The target was a DUF2442 domain-containing protein from Bacillota, and the sequence used may be only one domain of it. The site lay mostly on strands, where charged side chains mingled with exposed hydrophobic ones, and took in a few loop residues. The binder was an antibody Fv, with VH and VL each numbered sequentially instead of by an antibody scheme. All structures and binding outcomes here were computed, not measured.

Target: MEYEKIYVETLVRFPAEGGMRPVAVIWENGSRFEIDRIKFIDRAPARVSAVLPMRYTCVMGGREKYLYFEEEGLRWFVERERL

Starting design: VH: QVQLPESGPRLVKPSETLSLTCSVSGESISSINKYWTWIRQHPGKGLEWIGNILYSGRTYYSPSLKTRLTISIDTSKNQFYLRLNSATAADTAVYYCARDEEITLNGYPISVGMAVWGQGTTVTVSS VL: DIVMTQSPLSLPVTPGEPASISCRSSQSLTRDGAPISVDWYLQKPGQSPQLLIYLDSYRFSGVPDRFSGSGSGTYFTLKISRVEAEDVGVYYCMQDLQTPYTFGQGTKVEIK

Modelled complex:
Amino acid sequence: MEYEKIYVETLVRFPAEGGMRPVAVIWENGSRFEIDRIKFIDRAPARVSAVLPMRYTCVMGGREKYLYFEEEGLRWFVERERL
Amino acid sequence: QVQLPESGPRLVKPSETLSLTCSVSGESISSINKYWTWIRQHPGKGLEWIGNILYSGRTYYSPSLKTRLTISIDTSKNQFYLRLNSATAADTAVYYCARDEEITLNGYPISVGMAVWGQGTTVTVSS
Amino acid sequence: DIVMTQSPLSLPVTPGEPASISCRSSQSLTRDGAPISVDWYLQKPGQSPQLLIYLDSYRFSGVPDRFSGSGSGTYFTLKISRVEAEDVGVYYCMQDLQTPYTFGQGTKVEIK
């Protein structure tokens, strides 16, 4: 099964206490997907990246999903299964 | 100190609506990093997750209860609610509210599950 | 729905000895090296449940280090290295990988 990298617009809160907390992903068709919860953050490989991004294990729609952050360029991406 | 007292009628007649209130004290219910949760425990049995709600009103329900279940929130009263329509004897249980939450660990958010629980309230569904 | 099955259902213990409780899931909870979404709760007699372990192996604040969690795939374990009298009660595993979140049936730990 092959996967592709999809860069996504991401709404992010920057709390006064520091850090960043992604709150929603805006899909290419304009759809907004809420990030209800952050389960864990680690530096982990994606299938589609040679760089070791920060992986946000998120809850969206009641299920865990991975959202990746690339510090260089300040971009967010997801993996999508190619069919 | 955060407390989550449950309140509501202890006896519900079959076919009537089971209604409970969880009153949140010691913090604001309005937080994006918390899920306000209902759990129940049948007599002599284990725990059952019923569902949760965010301060925004978004909900997730157990499919087995979804058709009868409404969880709602009132941020101005700092309360969230359980309504279970068409009660039967099978709904007899101890009902808990709980706070499912993120914490900050070493500067990063991490989910810790249901770290705060109410004391529980027994609801009996009987003629 | 993910079914969580605990073993044993009853566990008589002698204080000072180790104890082990297992939990099996109906599908794998292991994902790409991410922390596993399994929590452990203790319900002491007459009390509400309390969180012990989250994300399979993380000890919640204030939980003694004699409690540890581990697991992978479909098999998860809570260990108590030296049981104390205050550890009696019913232990539950729970998955929160996906809704509906589901508990195991519980393991009653009691002093023999």
């Amino acid at each position: 099964m092959e996967y592709e990298k999809i860069y996504v617009e991401t709404l992010v809160r920057f709390p006064a206490e520091g850090g960043m907390r992604p709150v929603a992903v805006i899909w290419e068709n304009g759809s907004r997907f809420e990030i209800d919860r952050i389960k864990f953050i680690d530096r982990a490989p994606a299938r589609v990246s040679a760089v070791l991004p920060m992986r946000y294990t998120c809850v969206m729609g009641g299920r865990e999903k991975y959202l990746y952050f690339e510090e260089e360029g300040l971009r967010w991406f997801v993996e999508r299964e190619r069919l | 100190q955060v407390q989550l007292p449950e309140s509501g009628p202890r006896l519900v007649k079959p076919s009537e609506t089971l209604s409970l209130t969880c009153s949140v004290s010691g913090e604001s219910i309005s937080s994006i990093n918390k899920y306000w949760t209902w759990i129940r425990q049948h007599p002599g049995k284990g725990l059952e997750w019923i569902g949760n709600i965010l301060y925004s009103g978004r909900t997730y329900y157990s499919p087995s209860l979804k058709t009868r279940l409404t969880i709602s929130i009132d941020t101005s009263k700092n309360q969230f609610y359980l309504r279970l329509n068409s009660a039967t004897a099978a709904d007899t249980a101890v009902y808990y509210c709980a706070r499912d939450e993120e914490i900050t660990l070493n500067g990063y958010p991490i989910s810790v599950g249901m770290a705060v629980w109410g004391q529980g309230t027994t609801v009996t569904v009987s003629s | 729905d993910i079914v969580m099955t605990q073993s044993p259902l009853s566990l008589p213990v002698t204080p000072g000895e180790p104890a082990s409780i297992s939990c099996r899931s109906s599908q794998s909870l292991t994902r790409d090296g991410a922390p596993i979404s399994v929590d452990w709760y203790l319900q002491k007699p007459g009390q509400s449940p309390q969180l012990l372990i989250y994300l399979d192996s993380y000890r919640f604040s204030g939980v003694p280090d004699r409690f540890s969690g581990s697991g992978s795939g479909t098999y998860f374990t809570l260990k108590i290295s030296r049981v104390e009298a205050e550890d009696v009660g019913v232990y539950y595993c729970m998955q929160d990988l996906q809704t509906p979140y589901t508990f195991g049936q519980g393991t009653k730990v009691e002093i023999k």

In the starting model, VH lay along the target stretch from Glu34 to Ile41, while VL reached Lys39, Phe40, Arg47 and the segment from Gly62 to Tyr66. Each variant was built on the working design, the best so far, and compared with it.

The first variant, VL G33E, logged worse predicted binding than the working design. This CDR-L1 glycine had only grazed the target's Asp42 and Arg55, and the variant could not be placed reliably. Glutamate may have been repelled by Asp42, or the loop may have needed glycine's backbone freedom.

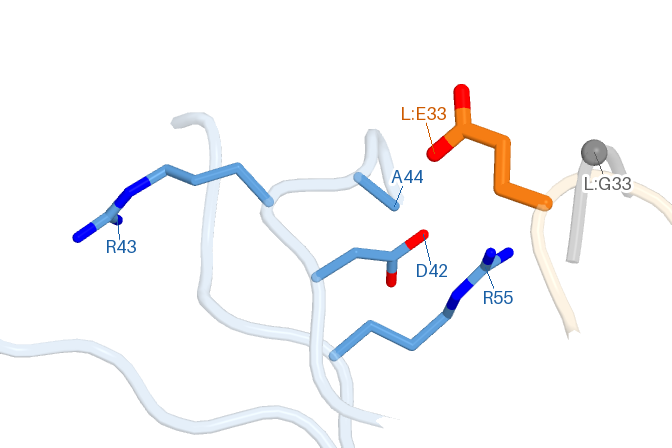
VL G33E near target Asp42, Arg43, Ala44 and Arg55, with the old side chain in gray, the new in orange and target residues in blue. The close-ups each come from a single predicted structure, whose polar contacts are dashed; the text follows the consensus of the predictions, so the two can differ.

VH P109S was, in short, far worse by prediction. Pro109 in CDR-H3 had rested against the target's Ile38 and Ile41, and with serine the docking became uncertain. A small polar residue probably covered those isoleucines poorly and left the loop less rigid.

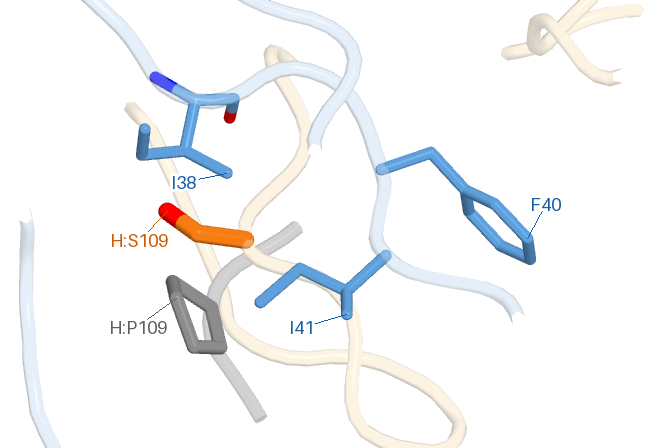
VH P109S laid onto the working design's pose, beside target Ile38, Phe40 and Ile41.

With VH E101Y, predicted binding suffered heavily. Glu101 in CDR-H3 had made only glancing contact with the target's Arg37, and the variant gave no dependable complex. So faint a contact did not explain the loss, though removing a negative charge near arginine or crowding the loop with a ring could have contributed.

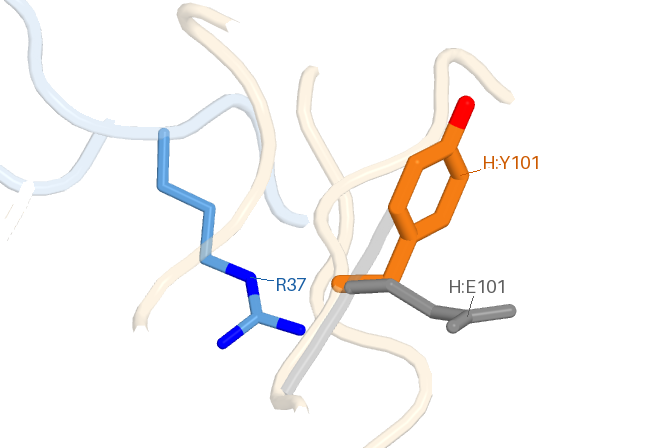
VH E101Y laid onto the working design's pose, near target Arg37.

VL Y58K came out far below the working design in computed binding. The CDR-L2 tyrosine had just brushed the target's Phe40, and no trustworthy pose emerged with lysine. The contacts again said little, but added positive charge may have been unwelcome near a strand already carrying Arg37 and Lys39.

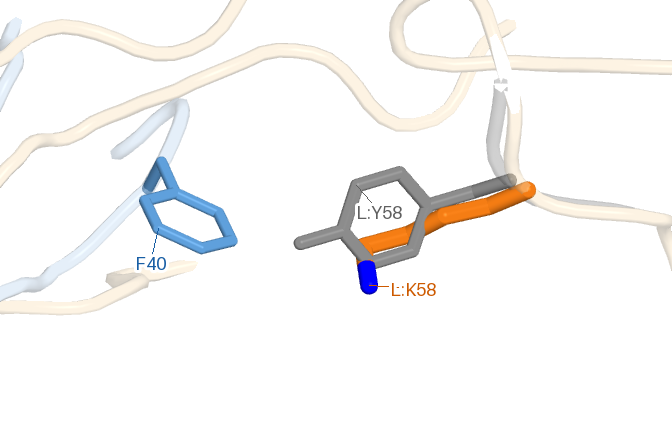
VL Y58K laid onto the working design's pose, near target Phe40.

The prediction for VL T99I was, in a word, neutral. Thr99 in CDR-L3 had formed a main-chain hydrogen bond with the target's Gly62, which isoleucine merely skimmed. VL Gln98 also lost its packing on target Arg63, while VH Ile32 gained packing on Val23 and VL Asp32 a hydrogen bond to Tyr66. Gains and losses seemed to cancel, and threonine stayed.

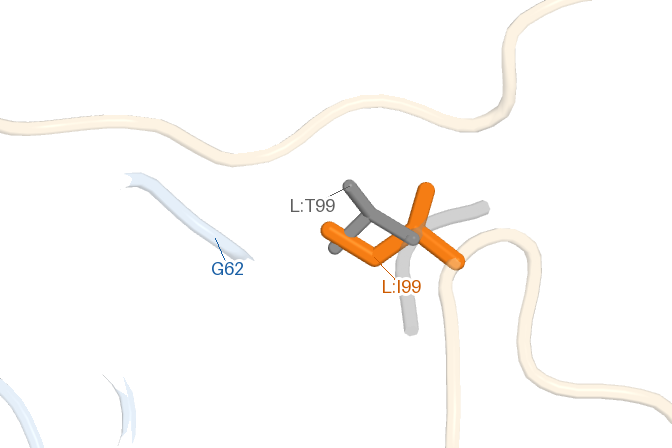
VL T99I beside target Gly62.

As for VH I110E together with VL D96Y, predicted binding fell sharply. Ile110 in CDR-H3 had packed against the target's Phe40, and Asp96 in CDR-L3 had held Lys39 through a salt bridge and a backbone hydrogen bond. The variant had no reliable placement. Putting a charge against an aromatic ring and removing lysine's acidic partner were both plausible costs, but they could not be separated.

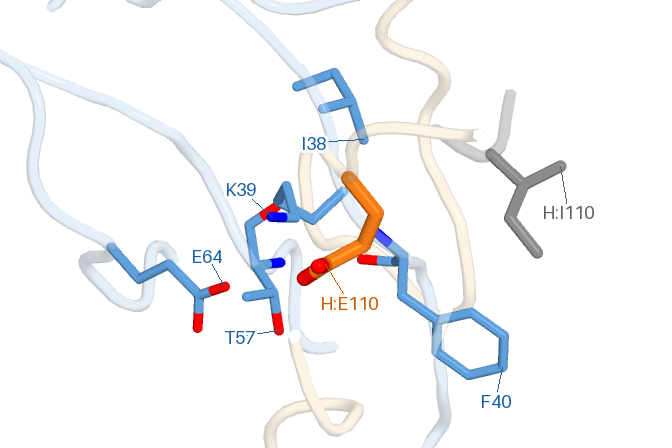
VH I110E laid onto the working design's pose, among target Ile38, Lys39, Phe40, Thr57 and Glu64.

VH R58S registered as far worse than the working design in the prediction. Arg58 in CDR-H2 had lain against the target's Glu34 and Asp36, forming a salt bridge with the latter. Serine offered neither the reach nor the charge for this acidic patch, which may be why the pose became uncertain.

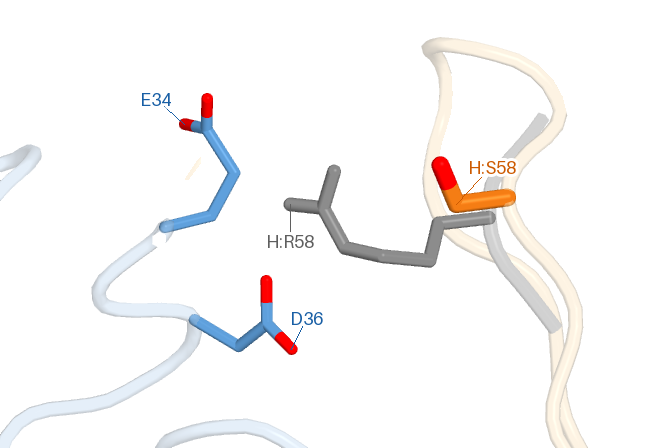
VH R58S laid onto the working design's pose, facing target Glu34 and Asp36.

One word covered the predicted result of VL R31S: worse. Arg31 in CDR-L1 had packed on the target's Glu64 and Tyr66, hydrogen bonding to the Glu64 backbone and, through its own backbone, to Tyr66. The variant's position was unresolved. Serine could in principle keep a backbone bond, so the long side chain was the likelier loss.

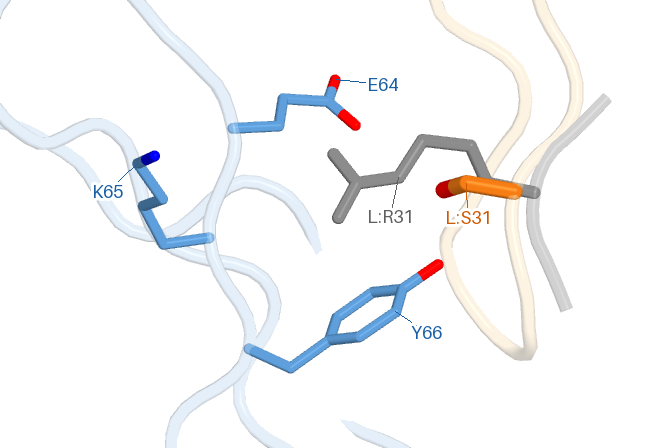
VL R31S laid onto the working design's pose, beside target Glu64, Lys65 and Tyr66.

When it came to VH R58K, modelled binding dropped steeply. Lysine kept the positive charge facing the target's Glu34 and Asp36, yet it too gave no convincing complex. Charge alone was evidently insufficient, and arginine's flat guanidinium group, with its wider spread of hydrogen bond donors, may have mattered at this stage.

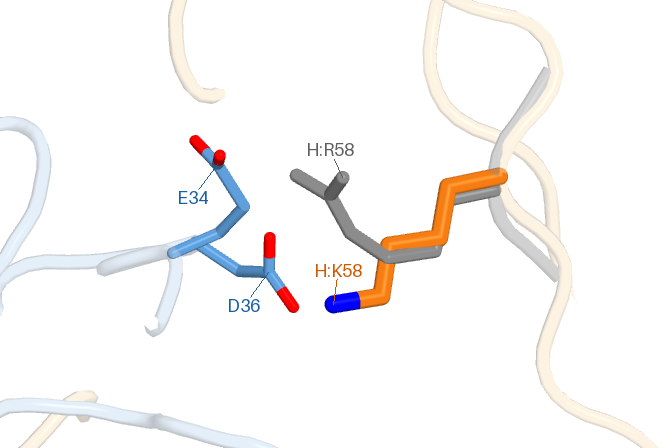
VH R58K laid onto the working design's pose, facing target Glu34 and Asp36.

VH Y35R trailed the working design by a wide margin in predicted binding. Tyr35 in CDR-H1 had packed across the target's Asp36 and Arg37, and the arginine variant could not be docked with confidence. Any attraction to Asp36 was probably outweighed by repulsion from Arg37 and loss of the aromatic face.

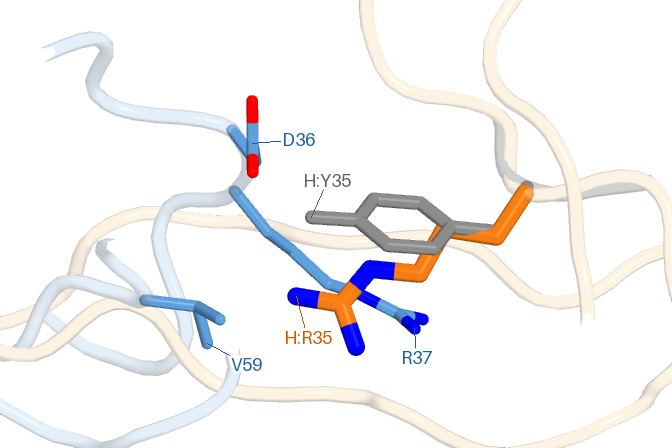
VH Y35R laid onto the working design's pose, near target Asp36, Arg37 and Val59.

Summed up, the computed result for VH I110L was far worse. Leucine matched the size and hydrophobicity of the isoleucine that had packed on the target's Phe40, but no dependable pose followed. The position seemed to need a particular shape, perhaps because branching at the beta carbon favors an extended backbone. Glutamate, tried there earlier in a pair, also lacked that branch.

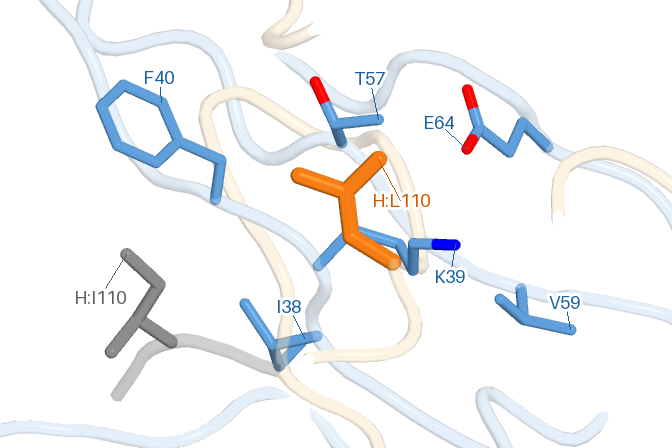
VH I110L laid onto the working design's pose, among target Ile38, Lys39, Phe40, Thr57, Val59 and Glu64.

In the case of VH Y108M, predicted binding suffered badly. Tyr108 in CDR-H3 had leaned on the target's Ile41, and with methionine the arrangement was unclear. A flexible chain was presumably a poor substitute for a broad, rigid ring.

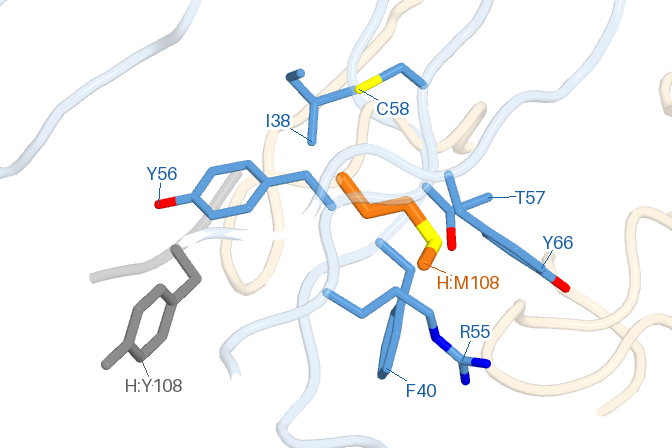
VH Y108M laid onto the working design's pose, with target Ile38, Phe40, Arg55, Tyr56, Thr57, Cys58 and Tyr66.

VH S111N combined with VL G33D logged far worse predicted binding than the working design. Ser111 in CDR-H3 had hydrogen bonded to the target's Arg37 and the Ile38 backbone, and had both packed and paired backbones with Lys39. The variant gave no reliable contacts to compare. Asparagine may have fitted that close space poorly, while aspartate repeated the acidic replacement of VL Gly33, so neither change could be blamed alone.

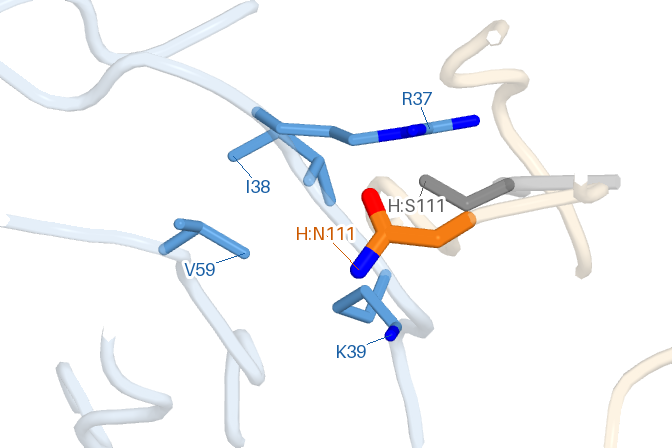
VH S111N laid onto the working design's pose, beside target Arg37, Ile38, Lys39 and Val59.

The predicted verdict on VH S111T was far better. In place of serine's contacts, threonine packed on the target's Arg37 and paired its backbone with Ile38. Elsewhere in VH, Tyr35 gained a hydrogen bond to target Asp36, Leu105 packed on Phe40 and Ile110 on Lys39. VH Glu102 lost its bond to the Ile38 backbone, and VH Pro109 left Ile38 and Ile41. Threonine, beta-branched unlike serine or asparagine, probably suited strand-like pairing and reseated the loop. This variant became the working design.

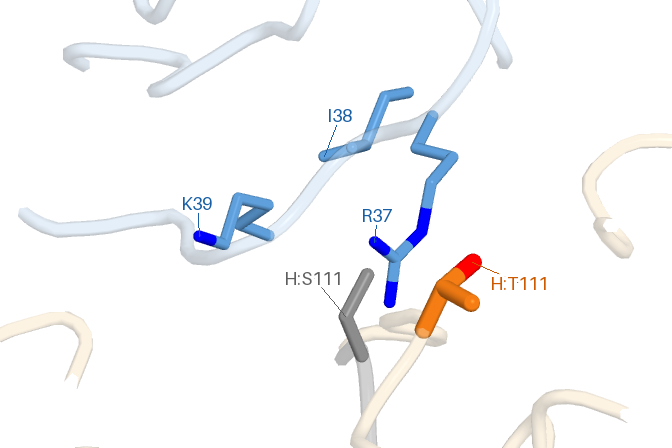
VH S111T beside target Arg37, Ile38 and Lys39.

With VH W36S and VL L97A together, predicted binding improved. Neither residue at VH position 36, in CDR-H1, touched the target consistently. Leu97 in CDR-L3 had packed on the target's Glu64, whereas alanine only lightly met Lys39 and Gly62 to Glu64. VH Asn33 and Tyr60 gained hydrogen bonds to the target backbone at Ile35 and Gly62, respectively, although Tyr60 stopped packing on Asp36. A backbone bond to target Arg37 passed from VH Val112 to Thr111. Smaller side chains may have let the loops settle differently, but neither change was tested alone. Both were carried forward.

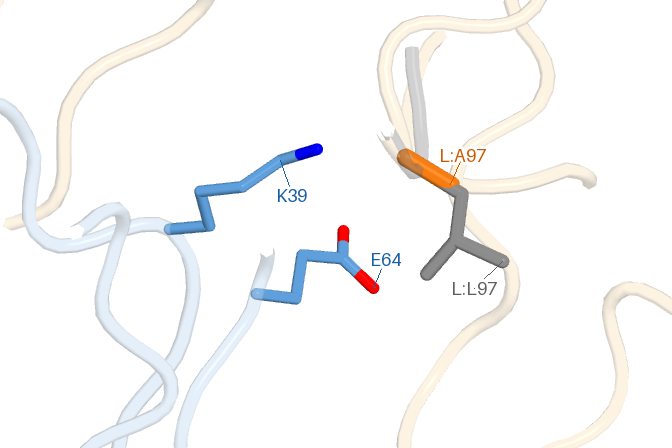
VL L97A near target Lys39 and Glu64.

VL S37L came out ahead of the working design in computed binding. Ser37 in CDR-L1 had hydrogen bonded to the target's Lys39 and Glu64, and leucine packed against both instead, probably along their nonpolar stems. VH Tyr60 regained packing on target Asp36, the backbone bond from VH Thr111 moved from Arg37 to Lys39, and VL Tyr101 bonded to the Gly62 backbone. VH Arg58 lost its packing on Glu34 and its salt bridge with Asp36, so those contacts were apparently dispensable in this setting. The change was kept.

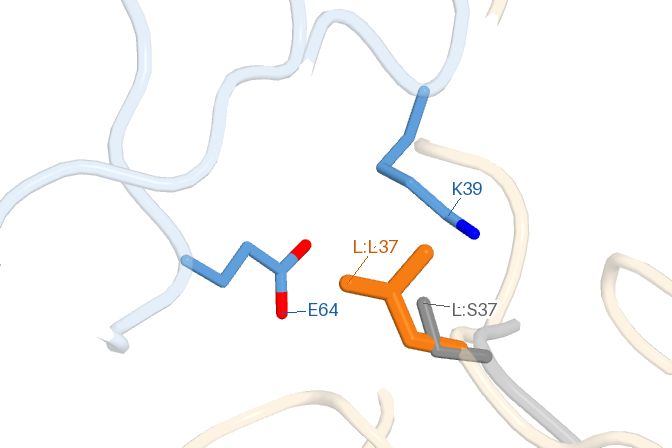
VL S37L against target Lys39 and Glu64.

The best design overall carried VH W36S and S111T with VL S37L and L97A. It was predicted to bind far better than the start, and its interface was modelled with confidence.

Final design: VH: QVQLPESGPRLVKPSETLSLTCSVSGESISSINKYSTWIRQHPGKGLEWIGNILYSGRTYYSPSLKTRLTISIDTSKNQFYLRLNSATAADTAVYYCARDEEITLNGYPITVGMAVWGQGTTVTVSS VL: DIVMTQSPLSLPVTPGEPASISCRSSQSLTRDGAPILVDWYLQKPGQSPQLLIYLDSYRFSGVPDRFSGSGSGTYFTLKISRVEAEDVGVYYCMQDAQTPYTFGQGTKVEIK

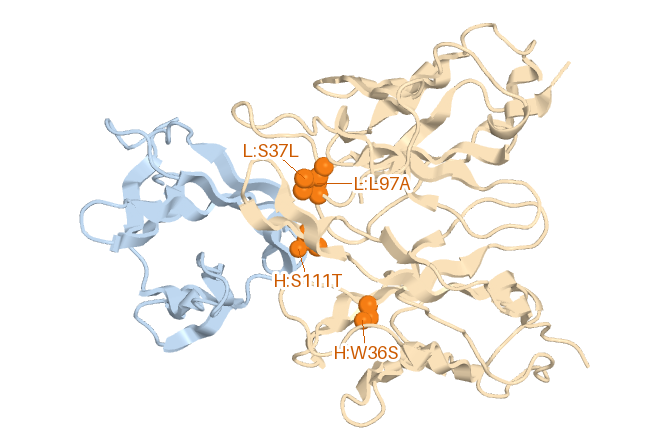
The whole final complex, with the target in pale blue, the binder in pale orange and side chains that differ from the start as orange spheres.

The predictions favored a binder whose CDR-H3 paired its backbone with the target's Ile38 and Lys39, using beta-branched residues at VH Ile110 and Thr111. Hydrophobic cover on target Phe40 came from VH Leu105 and Ile110 and VL Pro35 and Leu55, while the ring of VH Tyr108 met Ile41 and Met54. The target's basic residues took acidic partners: VH Asp100 for Arg37, VL Asp96 for Arg37 and Lys39, VH Glu102 for Arg21 and VL Asp32 for Arg47. VH Tyr35 and Tyr60 gave target Asp36 both packing and hydrogen bonds. Leucine was preferred to serine at VL 37, against Lys39 and Glu64, with VL Arg31 on Tyr66 and CDR-L3 bonding to the target backbone at Gly62 and Glu64.

The predictions disfavored basic residues at VH 35 and VL 58, an acid at VL 33, and the tested replacements of VH Arg58, Glu101, Tyr108 and Pro109 and VL Arg31. Even conservative swaps such as VH R58K and I110L were predicted to be costly, suggesting that this site asked for the proper side-chain shape as well as suitable charge or hydrophobicity.